Q: The target is the B5 domain of the phenylalanine--tRNA ligase beta subunit from Nitrobacter winogradskyi: PEDRVIDFPLSEIKRLAAIDVPLVEVRRILGHLGFMVAGSGPVVKVAIPTWRTDVQGKADLVEEIVRIVGVDKVPM

The starting antibody Fv, numbered sequentially along its heavy (HC) and light (LC) chains, is: VH: EVKLEESGGGLVQPGGSMKLSCVASGFTSSFFFMNWVRQSPEKGLEWVAEIMIADDDDVTYYAESVKGRFTISSDKSKRSVYLQMNNLRAEDTGIYFCSLIYNQLEYWGQGTLVTVSS VL: QAVVTQESALTTSPGETVTLTCRSSTGAGTNALLANWVQEKPDHLFTGLIGGTSKRNPGVPARFSGSLIGDKAALTITGAQTDDEAIYFCALLQGTYWVFGGGTKLTVL

Folding the sequences together gives this model.
Amino acid sequence: PEDRVIDFPLSEIKRLAAIDVPLVEVRRILGHLGFMVAGSGPVVKVAIPTWRTDVQGKADLVEEIVRIVGVDKVPM
Amino acid sequence: EVKLEESGGGLVQPGGSMKLSCVASGFTSSFFFMNWVRQSPEKGLEWVAEIMIADDDDVTYYAESVKGRFTISSDKSKRSVYLQMNNLRAEDTGIYFCSLIYNQLEYWGQGTLVTVSS
Amino acid sequence: QAVVTQESALTTSPGETVTLTCRSSTGAGTNALLANWVQEKPDHLFTGLIGGTSKRNPGVPARFSGSLIGDKAALTITGAQTDDEAIYFCALLQGTYWVFGGGTKLTVL
């Protein structure tokens, strides 16, 4: 099966989750999760692994990034 | 088959320097991660550094215990990653492994021993 | 920095299902975990098992699976074999740091 590719505006992270995540950290997180990120502009292309049928759109990508960045982390 | 081979370990005095090398073969990608991880009896496995290799720029990350003393770098033409270790301490003693993470797949080398002793 | 905790030792029998766990001291829930699992056999032979929490390396038997359970990353061996006797480490991505657990020694009797 062919990989799905989503056009991902980096501004969606700020718009949907109210946090700033640099592109380099987006690449690192998504890379370790099995996604491929191409481009360096305000909109990047993200190739979705064929087994991640739960990732269908931009909002799903934001959710993946935010859960690893840990917006709810508090000092213990 | 992916293969990793570390080299450059040995005996060094506290305060000394040493450079480790890791040669990777058997894969083709312009986007991957290389890591150095060390093992000691006292601390078990300890992550040391990561380099994210991409078409644009390589990005490096370091464990707090080695920041300012160790530098991870790459030579893409040789498919090699290096760990320059300066101001070595006894606590840096251990077996140093390189690992490759490519498309979530993780491969390890056989390790190279670094002993920091007077 | 965060401390990653694993069971120090577990014993199982051939054919049994065993689950090894991996938890961060930060108290992060399952959705905040990104875990890699590696196996160590003598002499310091490390084999990657699971990357990105659930992706099995090529050549790793299907009896190995990775998941998130509660506040922990988990490695499950369904139908353990004597050859699975080894030390298993997890590494969790915590902020910008990878943090390894202390390893679980699995004995198969």

A: All structures and binding outcomes here are computed predictions, not measurements.

Q: Is E to W at HC position 50 likely to make the binder stickier?

A: No, it is predicted to be far less sticky. HC E50, in CDR-H2, forms a salt bridge with target R28 and a hydrogen bond to target H32. Tryptophan loses both and meets target M36 in a different pose. The site probably needs the acid and cannot accommodate a bulky ring.

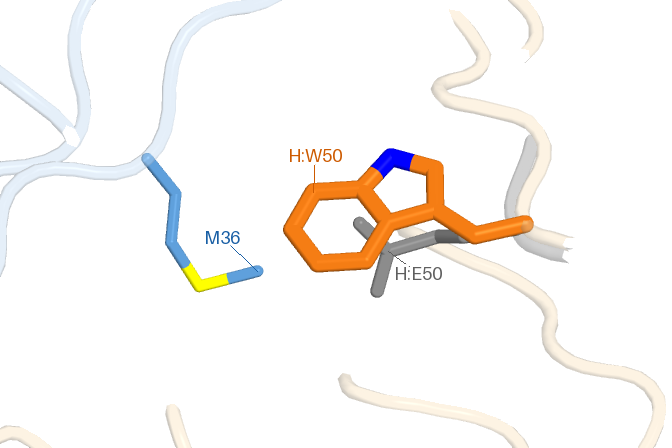
E to W at HC position 50 near target M36, with the old binder overlaid on the new pose (old side chain gray, new orange, target residues blue). The close-ups each come from a single predicted structure, whose polar contacts are dashed; only those that persist from model to model count as bonds in the text.

Q: What happens to affinity with A to Q at HC position 54?

A: Predicted affinity rises, and this design becomes the template. Alanine has no stable target contact, whereas the longer, polar glutamine reaches from CDR-H2 to hydrogen-bond with target R27.

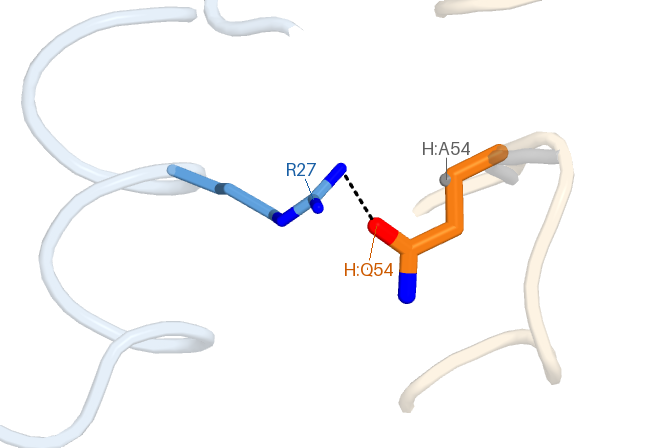
A to Q at HC position 54, with target R27.

Q: Can a design with V to S at HC position 59, I to Q at HC 101 and N to Y at HC 103 out-bind the template?

A: No, it is predicted to fall short. HC Q101 trades packing on target H32 for a hydrogen bond, and HC Y103 gains packing on target G34 and M36. However, HC S59 nearly lets go of target V24, and LC N31 loses its backbone bond to target R67. No single mutation can be blamed.

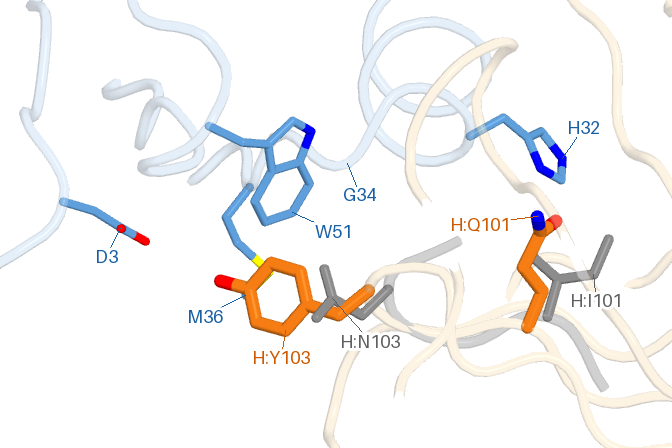
N to Y at HC position 103 and I to Q at HC 101, with target H32, G34 and M36.

Q: Is the binder improved by V to E at HC position 59?

A: It appears not; predicted binding worsens. Glutamate still rests against target V24, but HC Y61 loses its packing on target E25. A negative charge may be unwelcome beside a nonpolar valine and another acid.

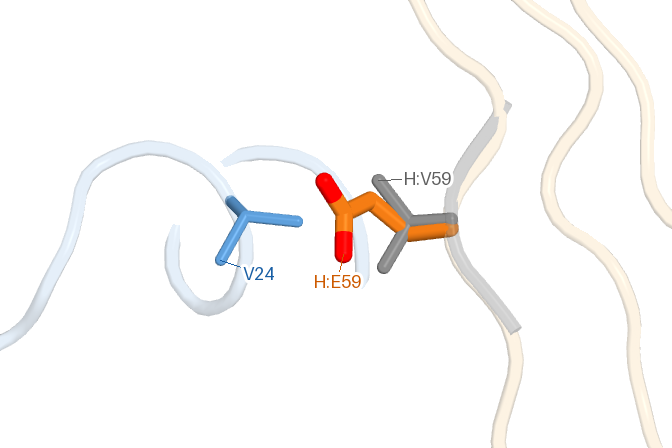
V to E at HC position 59, with target V24.

Q: Is N to R at HC position 103 likely to make the binder stickier?

A: Yes, it is predicted to be stickier, and the mutation joins the template. In CDR-H3, asparagine only grazes target G34. Arginine forms a salt bridge with target D3 and lies against M36 and W51, so both its charge and its length may help.

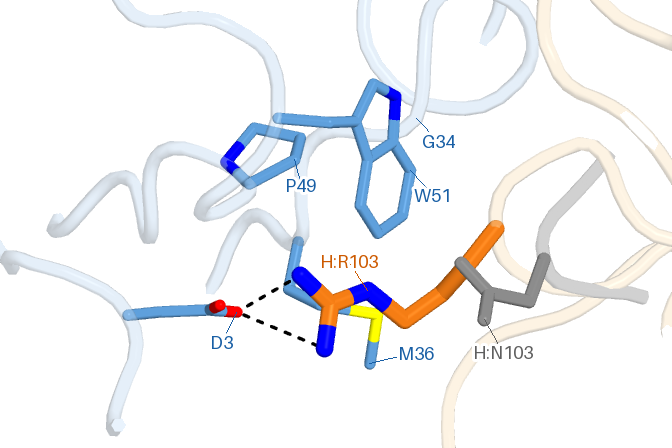
N to R at HC position 103, with target D3, M36 and W51.

Q: What happens to affinity with N to T at LC position 31?

A: Predicted affinity holds about steady, so the template keeps asparagine. This CDR-L1 position loses its packing on target R67 but retains the hydrogen bond, which runs through the backbone.

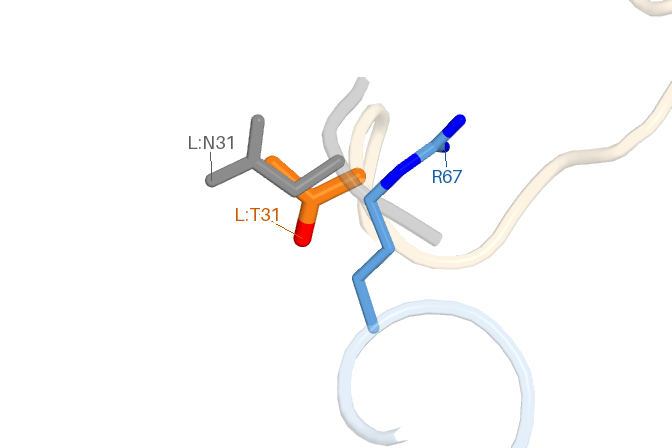
N to T at LC position 31, with target R67.

Q: Can a design with F to M at HC position 33 out-bind the template?

A: No, it is predicted to fall far short. The CDR-H1 ring covers target R28, G31 and H32. Methionine misses R28, and nearby HC F31 slips off target R27 and G31. A flat, rigid ring probably supports this patch better than a flexible chain.

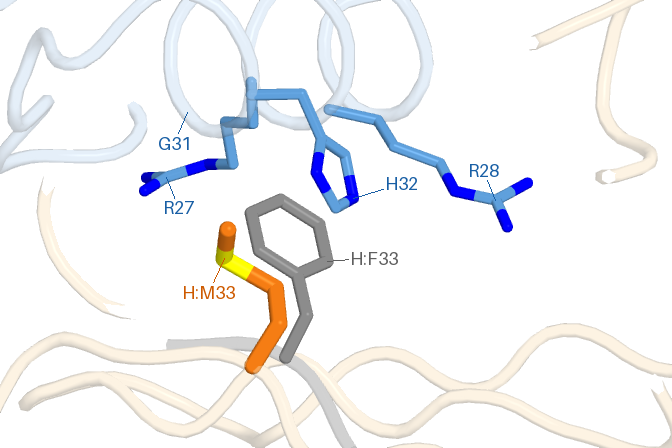
F to M at HC position 33, with target R28, G31 and H32.

Q: Is the binder improved by K to R at LC position 55?

A: It appears not; predicted binding hardly changes, and lysine stays. Either long, positive side chain reaches from CDR-L2 to lie against target W51. HC Q54 and D56 lose contacts with target R27, at no evident cost.

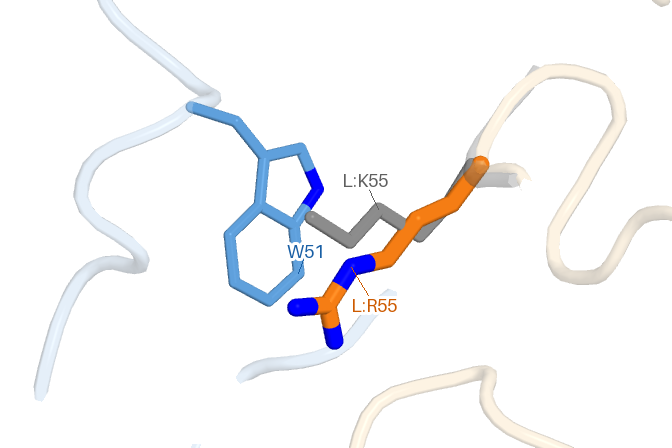
K to R at LC position 55, with target W51.

Q: Are Q to A at HC position 104, L to F at LC 33 and L to I at LC 34 together likely to make the binder stickier?

A: Yes, the prediction is stickier, and all three enter the template. LC position 33 goes from a glancing contact to a backbone hydrogen bond with target R67. LC I34 keeps leucine's contacts with target H32, L33 and I68 and adds I29, while LC L93 settles against target H32. HC A104 gives up hydrogen bonds to target W51 and the backbone of H32 and L33. Better nonpolar packing may outweigh that loss, but the mutations' effects cannot be separated.

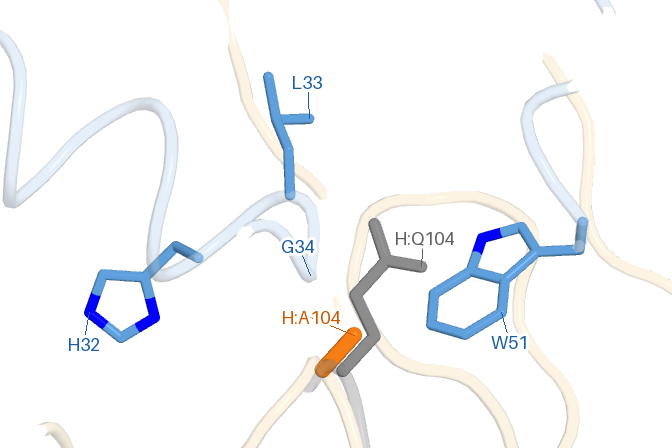
Q to A at HC position 104, with target H32, L33, G34 and W51.

Q: What happens to affinity when N to T at LC position 31 goes into this template?

A: Predicted affinity again holds about steady, and asparagine stays. Threonine keeps the backbone bond to target R67. Its packing there and the bond from LC F33 both disappear, suggesting that neither is critical.

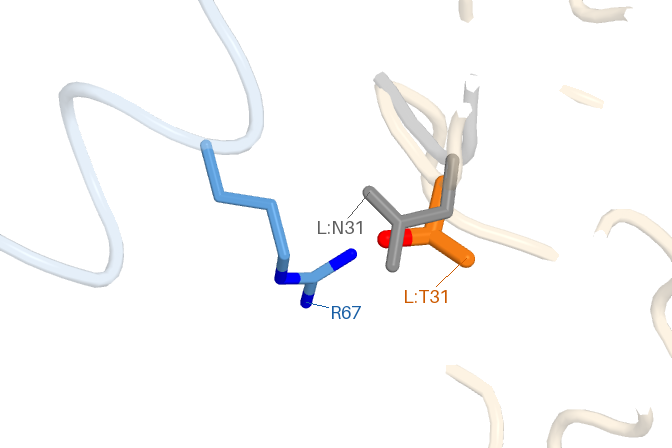
N to T at LC position 31, with target R67.

Q: Can a design with F to W at HC position 33, F to Y at LC 33 and T to K at LC 96 out-bind the template?

A: No, it is predicted to fall short. HC W33 still covers target R28, G31 and H32, and LC Y33 and K96 keep their backbone bonds to target R67 and R28, respectively. But HC F31 loses target G31 and M36, and HC Q54 loses packing on target R27. The larger tryptophan might displace its neighbours, though its effect is not isolated.

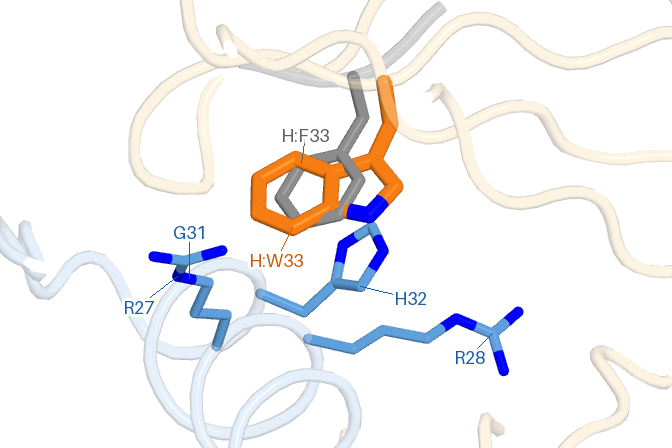
F to W at HC position 33, with target R28, G31 and H32.

Q: Is the binder improved by F to R at HC position 31, I to L at HC 101 and I to T at LC 34?

A: It appears not; predicted binding worsens greatly, and the pose shifts. HC R31 leaves the ring's site on target R27, G31 and M36, and HC L101 only brushes target H32. The smaller, polar LC T34 loses the packing on target I29, H32, L33 and I68. Losing nonpolar contact on both chains plausibly explains the drop.

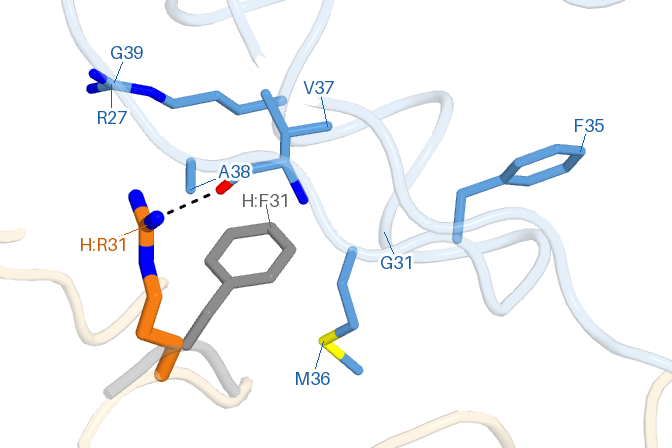
F to R at HC position 31, with target R27, G31, M36 and V37.

Q: Is K to N at LC position 55 likely to make the binder stickier?

A: No, predicted binding is about unchanged, so lysine remains. Asparagine keeps the packing on target W51 and adds hydrogen bonds to it and to the target's L33 backbone. These may merely replace bonds to water.

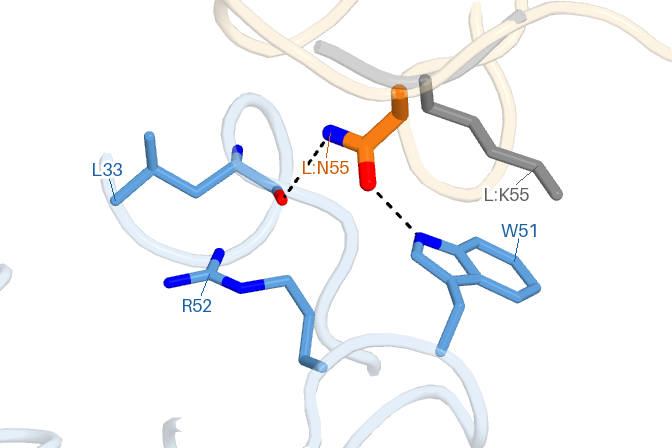
K to N at LC position 55, with target L33, W51 and R52.

Q: What happens to affinity with F to N at HC position 31, F to L at HC 33 and E to S at HC 50?

A: Predicted affinity falls steeply. HC N31 and S50 make no lasting target contact, and HC L33 reaches only target H32. Both rings and the salt bridge to target R28 vanish together, so each one's share is unclear.

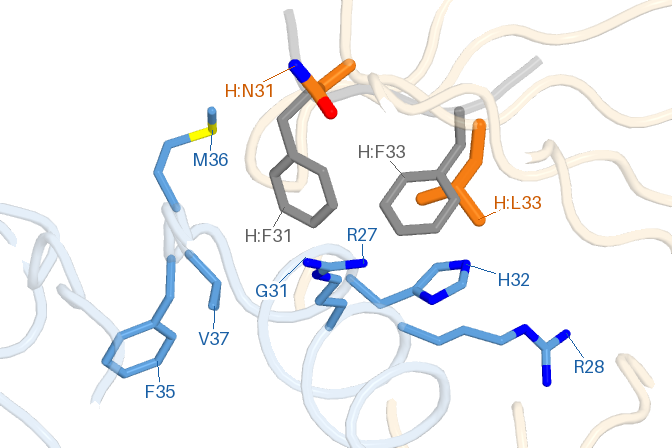
F to L at HC position 33 and F to N at HC 31, with target R28, G31, H32 and M36.

Q: Can a design with only I to L at HC position 101 out-bind the template?

A: No, the prediction is roughly a tie, and isoleucine stays. Both isomers rest against target H32. The earlier drop involving this leucine therefore probably comes from its companion mutations, or from the combination.

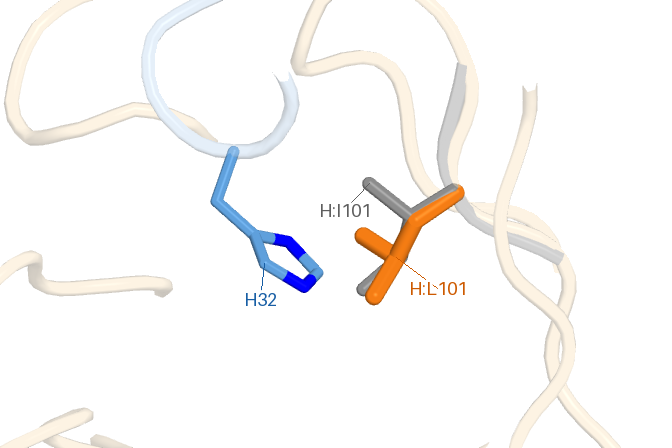
I to L at HC position 101, with target H32.

Q: Which design comes out best?

A: The one with A to Q at HC position 54, N to R at HC 103, Q to A at HC 104, L to F at LC 33 and L to I at LC 34. It is predicted to bind far better than the start, with a confidently modelled interface: VH: EVKLEESGGGLVQPGGSMKLSCVASGFTSSFFFMNWVRQSPEKGLEWVAEIMIQDDDDVTYYAESVKGRFTISSDKSKRSVYLQMNNLRAEDTGIYFCSLIYRALEYWGQGTLVTVSS VL: QAVVTQESALTTSPGETVTLTCRSSTGAGTNAFIANWVQEKPDHLFTGLIGGTSKRNPGVPARFSGSLIGDKAALTITGAQTDDEAIYFCALLQGTYWVFGGGTKLTVL

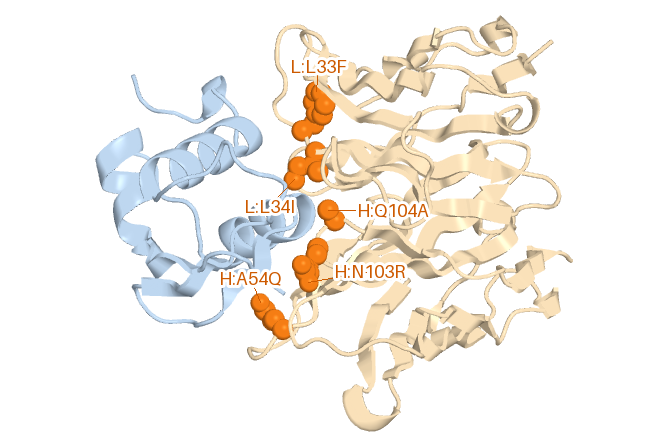
The final complex, with the target pale blue, the binder pale orange and side chains that differ from the start as orange spheres.

Q: What does this target want from a binder?

A: The predictions favor a close grip on the target helix from R27 to L33. That means an acid at HC 50 for target R28 and H32, phenylalanine at HC 33 and probably HC 31, and isoleucine or leucine at HC 101. A nonpolar branch at LC 34 also seems favored, though that evidence comes from combined mutations.

Around this core, they favor glutamine at HC 54 for target R27, valine at HC 59 for target V24, and arginine at HC 103, whose contact with target M36 persists in the final design. LC 31 and LC 55 tolerate the alternatives tried.

They argue against tryptophan at HC 50, an acid at HC 59, replacing the phenylalanine at HC 33, and making several nonpolar contact residues polar at once.